# Reading side-chain swaps in a nanobody against a methoxymalonate biosynthesis protein

Target, a methoxymalonate biosynthesis protein from Actinomycetes: MADDRIRNELRTFVRDRTGIETADGKDLFGQGLISSMFAMELVVYVEETFEVEIVGRDLALDNFRSIDAMATLVGRLRGDDAA

Starting nanobody: QVQLVESGGGLVQAGGSLRLSCAASGRTSEIKIMGWFRQAPGKEREIVGAIIWSTGFTYYADSVRGRVTISRDYAQNTVYLQMNSLKPEDTAVYYCAALDARNLRGPSYGYSGYYWGQGTQVTVSS

A model of the two together, with the target as the first chain:
């Protein structure tokens, strides 16, 4: 339920910024999507939208590689991902 | 609402170093990302790198990785681009850009929240 809401927000953002509907497991780096300002937009979007702070090791690019990865990160940072 | 002013461009020898500055003024409290782009004649504008304002996390394009460093002066709302080991291929107009996170919300606004400076010329002679 919370995970579904997180994924819906992420899907909407990726689609709105890129114009491409992306499967949750799709590697965004392999499409050239992350090689631009977009990667930085993803970090900021996730922090602002889900009210989390992403610092240190959590800024690893693997955490932003896909919608699945970002949803997992958000769930971990909020402490509600397993529920 | 935000003005960005680049400075520090100029002519430099190949192998040399140059430091660009970008000072932000206006409604700067909403800026979340500042970055550097460049555009050489006849080429598309490309990202050089960017910094997340609150954390200092930096991203660099592969073409410049290891040769540039982005840093910030939080108190002066200024971002810097230190460029080392410059090559003639680095010759371009360098633009500072800033992103307001509020313009990331909602569908459809694209890049309307981006602010751009006027650019500063960097010329690397061989």
């Amino acid at each position: 339920m919370a995970d579904d809401r997180i994924r819906n927000e992420l899907r909407t953002f990726v689609r709105d910024r890129t114009g491409i509907e992306t499967a949750d497991g799709k590697d965004l780096f392999g499409q050239g999507l992350i090689s631009s300002m977009f990667a930085m937009e993803l970090v900021v979007y996730v922090e602002e939208t889900f009210e989390v702070e992403i610092v240190g090791r959590d800024l690893a690019l693997d955490n932003f590689r896909s919608i699945d990865a970002m949803a997992t990160l958000v769930g971990r940072l909020r402490g509600d991902d397993a529920a | 609402q935000v003005q960005l002013v680049e400075s520090g461009g100029g002519l430099v020898q190949a192998g040399g170093s140059l430091r660009l500055s970008c000072a932000a003024s206006g409604r700067t409290s909403e800026i979340k990302i500042m970055g550097w782009f460049r555009q050489a004649p006849g080429k598309e504008r490309e990202i050089v790198g960017a910094i997340i304002w609150s954390t200092g996390f930096t991203y660099y394009a592969d073409s410049v990785r290891g040769r540039v460093t982005i840093s910030r002066d939080y108190a002066q709302n200024t971002v810097y681009l230190q460029m080392n080991s410059l090559k003639p291929e680095d010759t371009a107009v360098y633009y500072c850009a800033a992103l307001d996170a509020r313009n990331l919300r909602g569908p459809s606004y694209g890049y309307s929240g981006y602010y751009w400076g006027q650019g500063t010329q960097v010329t690397v002679s061989s």

The site is largely helical. The target's Met37, Met40, Val43, Val44 and Tyr45 offer a hydrophobic surface, with Glu41, Glu47 and Glu48 among them and Asp16 and Arg17 nearby. Residues are numbered sequentially along each chain, not by an antibody scheme, and every swap is in the nanobody.

All structures and outcomes here come from computer prediction, not measurement. Each variant is built on and compared with the current lead, initially the starting nanobody.

## Variant 1

In CDR3, Gly110 has no steady contact, while Tyr114 lies against target Met37 and Glu41 and hydrogen-bonds to the latter. What does Gly110Arg + Tyr114Glu do?

Result: Predicted binding is far weaker, and the model cannot place the nanobody reliably. Glutamate may be repelled by target Glu41, though either swap could be responsible.

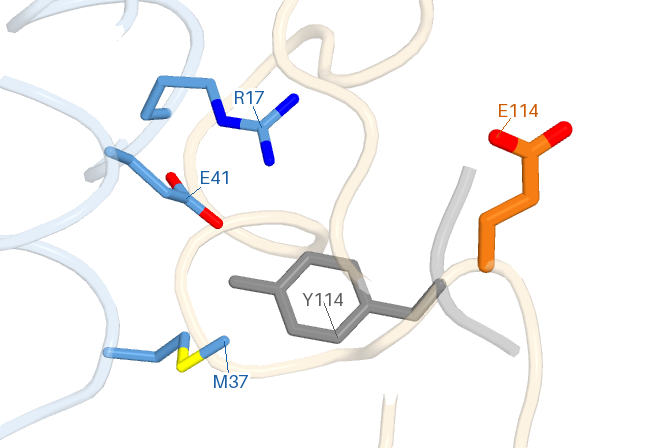
Tyr114Glu near target Arg17, Met37 and Glu41, overlaid on the earlier pose, with the old side chain gray, the new orange and target residues blue. Dashes in these pictures mark polar contacts in a single prediction; the text counts only contacts that most of the models share.

## Variant 2

CDR1's Lys32 touches target Val44 and salt-bridges Glu48, CDR2's Ser54 grazes target Glu47, and CDR3's Ser108 has no regular partner. How does Lys32Arg + Ser54Arg + Ser108Tyr fare?

Result: The modelled interaction gets stronger, and this becomes the current lead. Arg32 keeps both contacts and adds packing against target Glu48. Arg54 forms salt bridges with target Glu47 and Glu53, and Tyr108 rests on target Arg17. Long, positive side chains plausibly suit this acidic edge, although no swap is isolated.

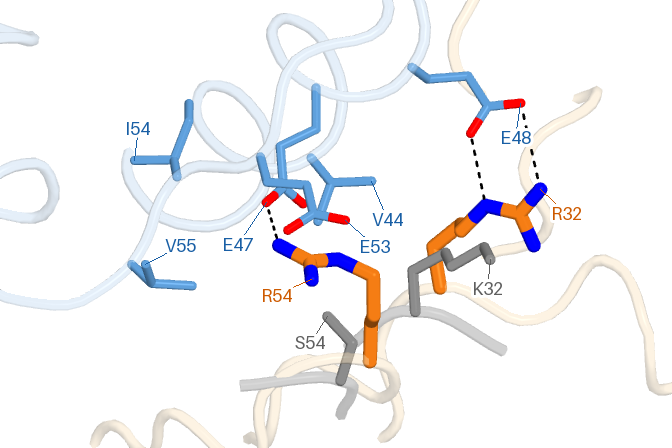
Lys32Arg and Ser54Arg beside target Val44, Glu47, Glu48 and Glu53.

## Variant 3

Tyr59 in CDR2 rests on target Ser36 and Met40; Arg102 in CDR3 has no lasting contact. What follows from Tyr59Ala + Arg102Glu?

Result: Predicted binding is essentially unchanged, so the current lead stays. Ala59 still reaches target Met40, and Glu102 finds no partner. The ring at 59 appears dispensable.

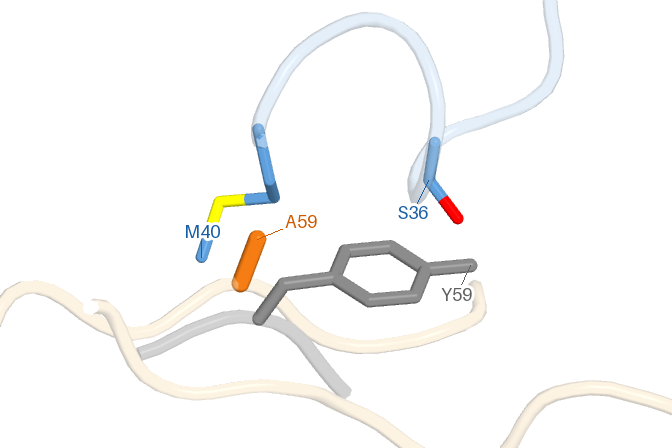
Tyr59Ala with target Ser36 and Met40.

## Variant 4

Arg54 pairs with target Glu47 and Glu53, and CDR3's Ala101 brushes target Glu48. Does Arg54Pro + Ala101Gly help or hurt?

Result: It scores below the current lead. Neither new residue holds a contact. The lost salt bridges are the likeliest cause, though both swaps could also alter loop shape.

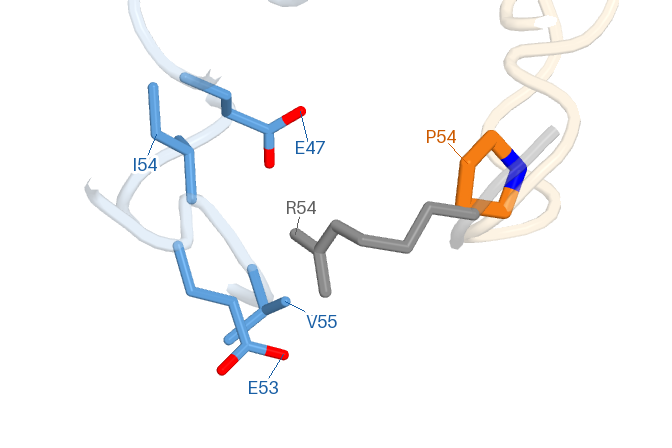
Arg54Pro near target Glu47, Glu53, Ile54 and Val55.

## Variant 5

Within CDR3, Tyr109 leans on target Arg17, while Arg102 and Ser112 have no steady partners. What about Arg102Glu + Tyr109Arg + Ser112Ala?

Result: A predicted gain makes this the current lead. Arg109 still touches target Arg17, Glu102 and Ala112 make no stable contact, and the nanobody's Leu104 shifts from target Glu48 toward Phe13 and Glu41. The loop may settle better, but the contacts do not single out a swap.

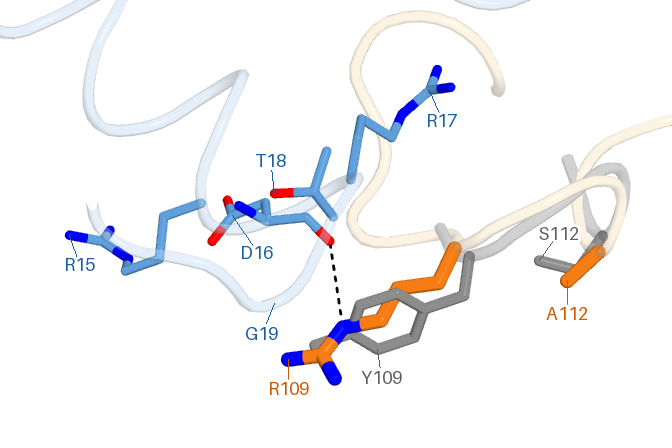
Tyr109Arg and Ser112Ala by target Asp16, Arg17 and Thr18.

## Variant 6

Gly106 skims target Arg17, and Tyr114 meets target Met37 and Glu41. How does Gly106His + Tyr114Thr compare?

Result: The modelled interaction gets much weaker. His106 makes a backbone hydrogen bond to target Arg17, but Thr114 loses its partners, and Leu104 leaves target Phe13 and Tyr45. Threonine is probably too short to stand in for tyrosine.

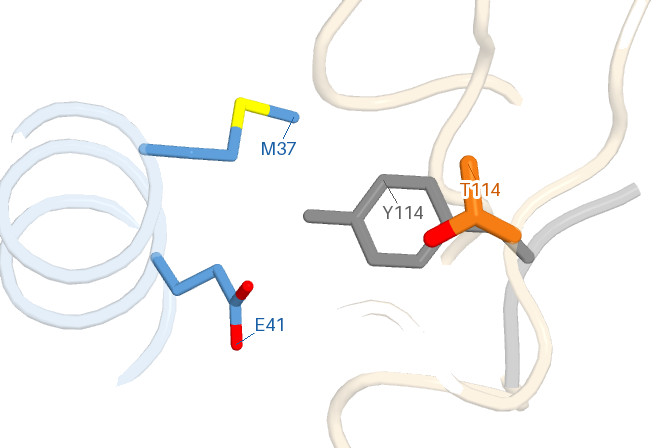
Tyr114Thr with target Met37 and Glu41.

## Variant 7

Arg32 engages target Val44 and Glu48, Arg54 pairs with target Glu47, and Arg109 touches target Arg17. What happens with Arg32His + Arg54Pro + Arg109Leu?

Result: It scores far below the current lead, with no dependable binding arrangement. Removing the positive charges that face the target's glutamates is a plausible cause.

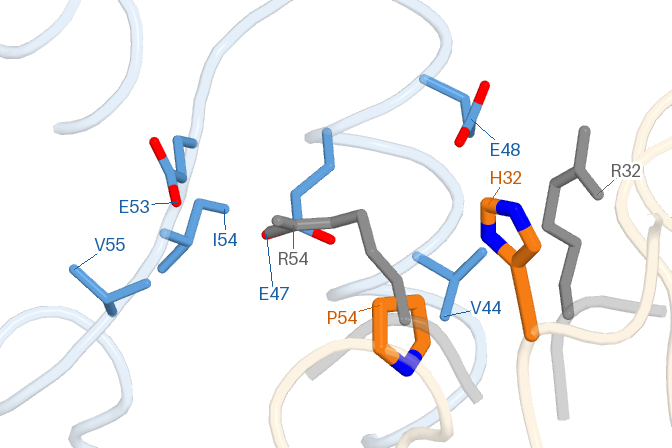
Arg32His and Arg54Pro near target Val44, Glu47 and Glu48.

## Variant 8

CDR2's Ile52 covers target Met40, Val43 and Val44, and Tyr59 touches target Ser36 and Met40. CDR3's Leu104 nestles among target Phe13, Glu41, Val44 and Tyr45, with a backbone hydrogen bond to Arg17. What does Ile52Phe + Tyr59His + Leu104Met bring?

Result: A predicted loss. Phe52 keeps the same partners and His59 adds a hydrogen bond to target Ser36. However, Met104 loses target Glu41, and the nanobody's Phe57 comes off target Met40. The new shapes may fit less snugly.

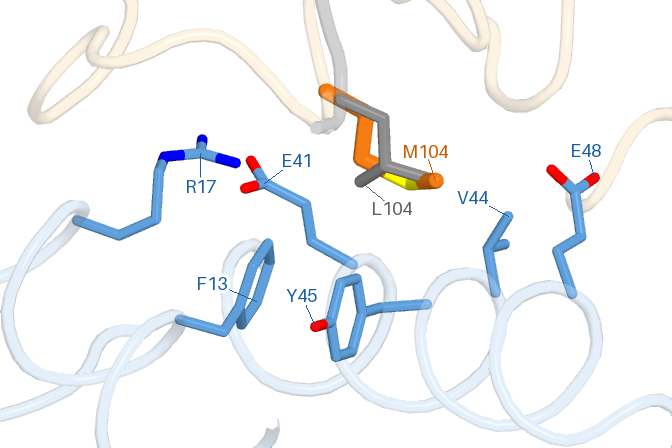
Leu104Met among target Phe13, Glu41, Val44 and Tyr45.

## Variant 9

Ala50 in CDR2 contacts target Met37, and Leu104 sits between target Phe13, Glu41, Val44 and Tyr45. How do the bulkier side chains of Ala50Leu + Leu104Phe fare?

Result: Predicted binding is weaker. Leu50 additionally reaches target Met40, but Phe104 loses target Phe13 and the backbone bond to Arg17. Arg109 also leaves target Arg17, suggesting that the ring displaces CDR3.

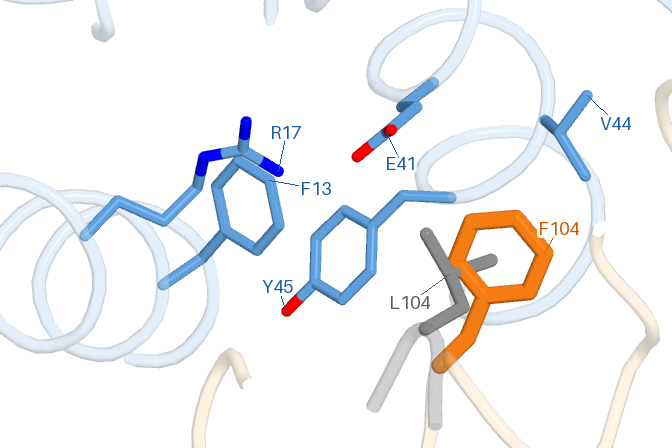
Leu104Phe with target Phe13, Arg17, Glu41, Val44 and Tyr45.

## Variant 10

Ile52 lies over target Met40, Val43 and Val44, Leu99 touches target Glu41, and Tyr108 has a backbone hydrogen bond to target Arg17. What is expected of Ile52Leu + Leu99Val + Tyr108Thr?

Result: It scores about level with the current lead, which is retained. Leu52 keeps target Met40 and Val43, while Val99 and Thr108 only graze the surface. A new hydrogen bond from the nanobody's Asn103 to target Arg17 may compensate.

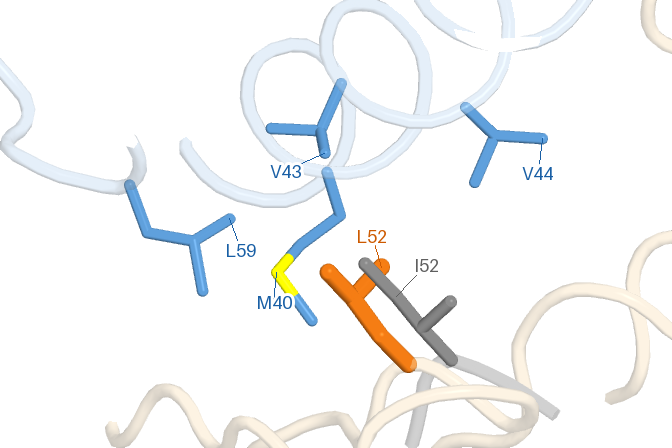
Ile52Leu beside target Met40, Val43, Val44 and Leu59.

## Variant 11

Arg32 touches target Val44 and salt-bridges Glu48; Tyr114 touches target Met37 and hydrogen-bonds to Glu41. Where does Arg32Gly + Tyr114Phe land?

Result: The pair is predicted to weaken binding greatly. Gly32 hardly reaches target Val44, and Phe114, lacking the hydroxyl, keeps only target Met37. Both glutamates lose a polar partner, so the cost cannot be apportioned.

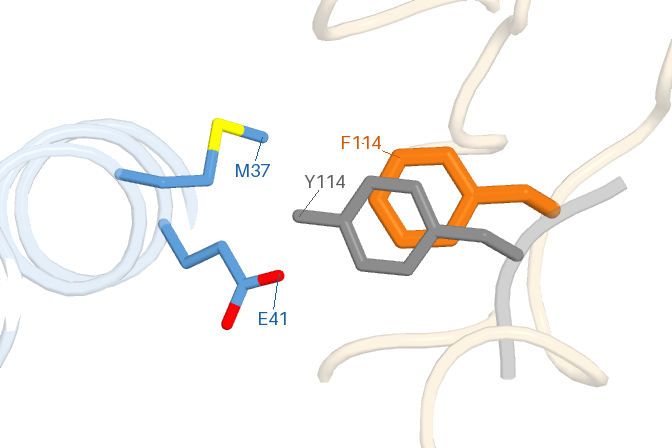
Tyr114Phe with target Met37 and Glu41.

## Variant 12

Arg54 pairs with target Glu47, Leu104 occupies the patch around target Phe13 and Tyr45, and Tyr111 rests on target Met37. What does Arg54Asn + Leu104Arg + Tyr111Asp do?

Result: Predicted binding is much weaker, and no trustworthy pose emerges. Putting charges against hydrophobic surface while removing a salt bridge is probably costly.

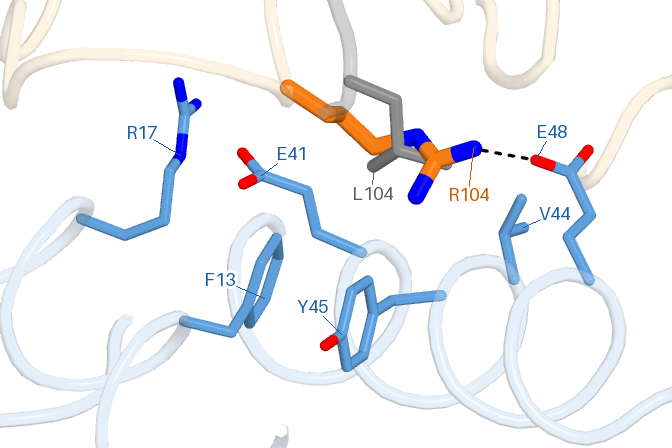
Leu104Arg near target Phe13, Arg17, Glu41, Val44 and Tyr45.

## Variant 13

Arg32 and Arg54 form salt bridges with target Glu48 and Glu47 respectively, and Tyr59 meets target Ser36 and Met40. How does Arg32Gln + Arg54Ile + Tyr59Phe compare?

Result: A large predicted loss, with the nanobody's placement uncertain. Since position 59 tolerated alanine in variant 3, the missing arginines are the stronger suspects.

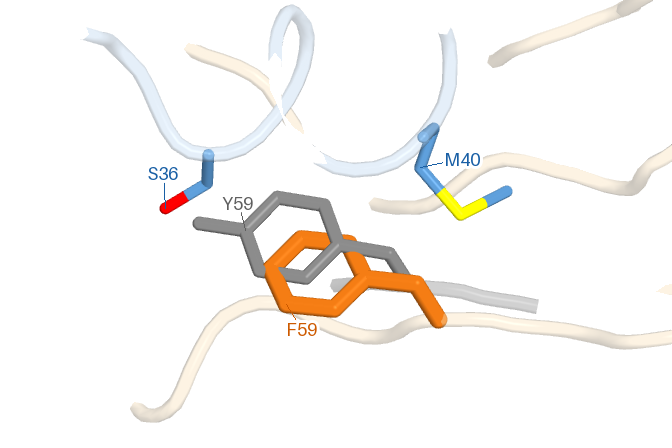
Tyr59Phe beside target Ser36 and Met40.

## Variant 14

CDR2's Trp53 has no consistent contact, and CDR3's Pro107 just brushes target Asp16. What comes of Trp53Ile + Pro107Gly?

Result: It scores above the current lead and replaces it. Ile53 makes no steady contact, and Gly107 grazes target Asp16 and Arg17. Arg109 gains target Thr18, while Leu104 loses its backbone bond to target Arg17. Glycine might let the loop relax, but the contacts offer no clear explanation.

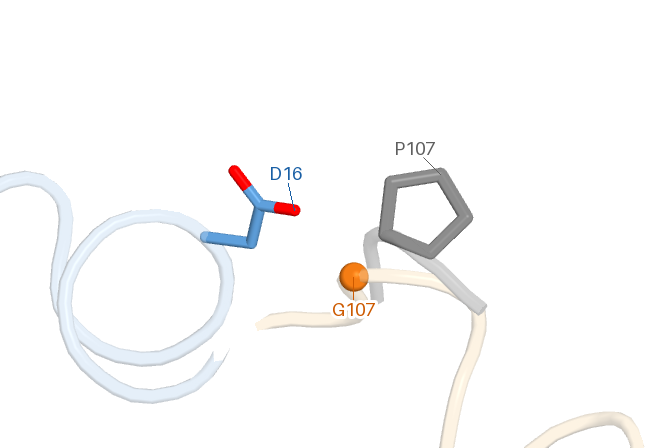
Pro107Gly next to target Asp16.

## Variant 15

Arg105 lies against target Tyr45 and hydrogen-bonds to Thr49, Gly110 skims target Arg17, and Tyr114 meets target Met37 and Glu41. What about Arg105Leu + Gly110Trp + Tyr114Glu?

Result: The modelled interaction gets far weaker and has no reliable geometry. As in variant 1, a bulky residue at 110 accompanies an acid at 114, so crowding and repulsion both remain possible.

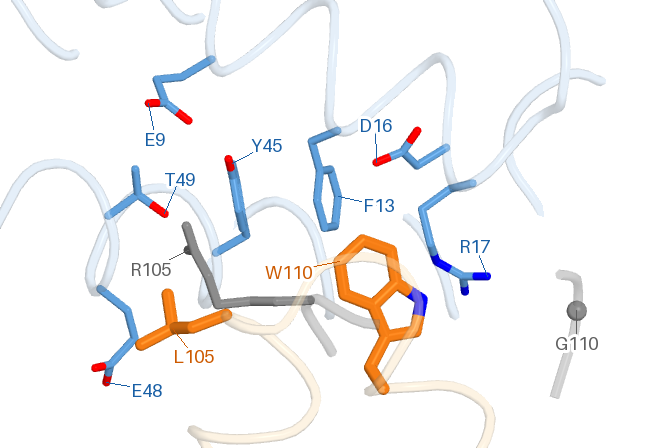
Arg105Leu and Gly110Trp near target Asp16, Arg17, Tyr45 and Thr49.

## Variant 16

Leu104 contacts target Phe13, Glu41, Val44 and Tyr45, and Gly110 lightly touches target Arg17. Does Leu104Tyr + Gly110Arg help or hurt?

Result: It scores far below the current lead. Tyr104 hydrogen-bonds to the backbone of target Glu41, but Arg110 finds no partner. Arg105 loses target Tyr45 and Thr49, and Tyr108 loses its bond to target Arg17. Added bulk at either position may distort CDR3.

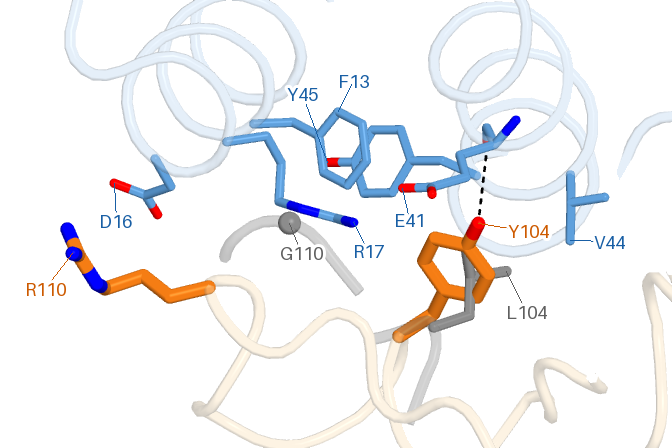
Leu104Tyr and Gly110Arg with target Phe13, Arg17, Glu41 and Tyr45, the old binder overlaid on the new pose.

## Variant 17

Arg54 pairs with target Glu47, Gly107 grazes target Asp16 and Arg17, and Tyr114 engages target Met37 and Glu41. What follows from Arg54Phe + Gly107Asn + Tyr114Pro?

Result: The swaps are predicted to weaken binding sharply, leaving the pose unresolved. Phenylalanine cannot form the salt bridge, nor proline the hydrogen bond, which likely accounts for much of the drop.

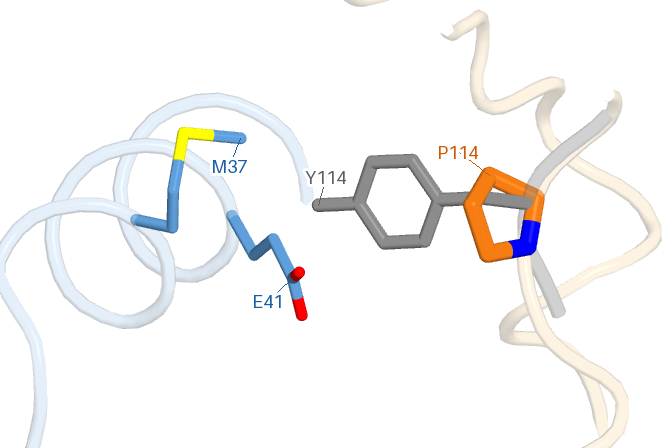
Tyr114Pro near target Met37 and Glu41, overlaid on the earlier pose.

## Variant 18

Gly107 sits near target Asp16 and Arg17, and Tyr114 touches target Met37 while hydrogen-bonding to Glu41. How does Gly107Glu + Tyr114Met fare?

Result: Predicted binding is far weaker. Glu107 presses against the like-charged target Asp16, Met114 retains only target Met37, and Arg105 loses target Tyr45 and Thr49. Repulsion and lost hydrogen bonds probably both contribute.

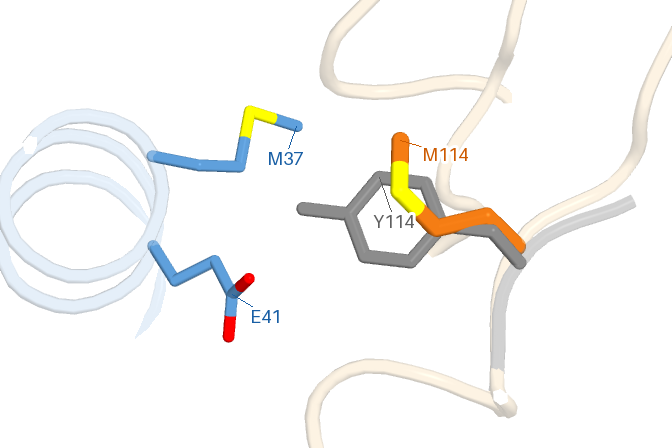
Tyr114Met with target Met37 and Glu41.

## Variant 19

In CDR2, Ile51 brushes target Met40, and Tyr59 rests on target Ser36 and Met40. What does Ile51Val + Tyr59Gln do?

Result: The modelled interaction holds steady, and the current lead stays. Val51 still grazes target Met40, and Gln59 keeps Met40 but not Ser36, again suggesting that position 59 is permissive.

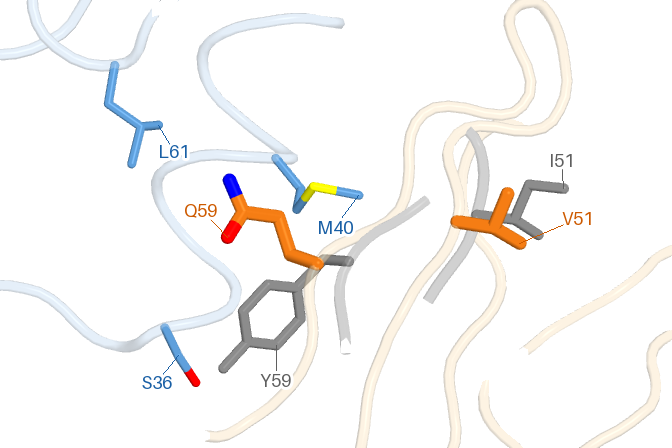
Tyr59Gln and Ile51Val near target Ser36, Met40 and Leu61.

## The final design

The best overall is variant 14: QVQLVESGGGLVQAGGSLRLSCAASGRTSEIRIMGWFRQAPGKEREIVGAIIIRTGFTYYADSVRGRVTISRDYAQNTVYLQMNSLKPEDTAVYYCAALDAENLRGGYRGYAGYYWGQGTQVTVSS

It carries Lys32Arg + Ser54Arg + Ser108Tyr, then Arg102Glu + Tyr109Arg + Ser112Ala, then Trp53Ile + Pro107Gly. Its predicted binding is far stronger than the starting nanobody's, with moderate confidence in the modelled interface.

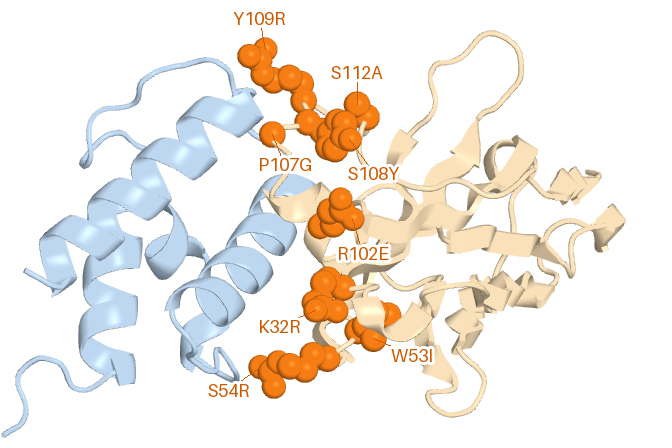
The final complex, with the target pale blue, the nanobody pale orange and side chains that differ from the start as orange spheres.

## What this target wants

Because swaps came in groups, these preferences are inferred from patterns. The predictions favor hydrophobic cover for target Met37, Met40, Val43 and Val44, supplied by nanobody residues including Ile33, Ile52, Phe57 and Tyr111. They favor leucine at 104, against target Phe13 and Tyr45, and tyrosine at 114, whose ring meets target Met37 while its hydroxyl reaches Glu41. Arginines at 32 and 54 suit target Glu48 and Glu47. Every variant that gives up Leu104, Tyr114 or either arginine shows a predicted loss.

Nanobody positions 51, 59, 99 and 108 tolerate some change. The predictions argue against bulk at 110, an acid at 107 or 114 facing the target's own acids, and charges on its hydrophobic patch.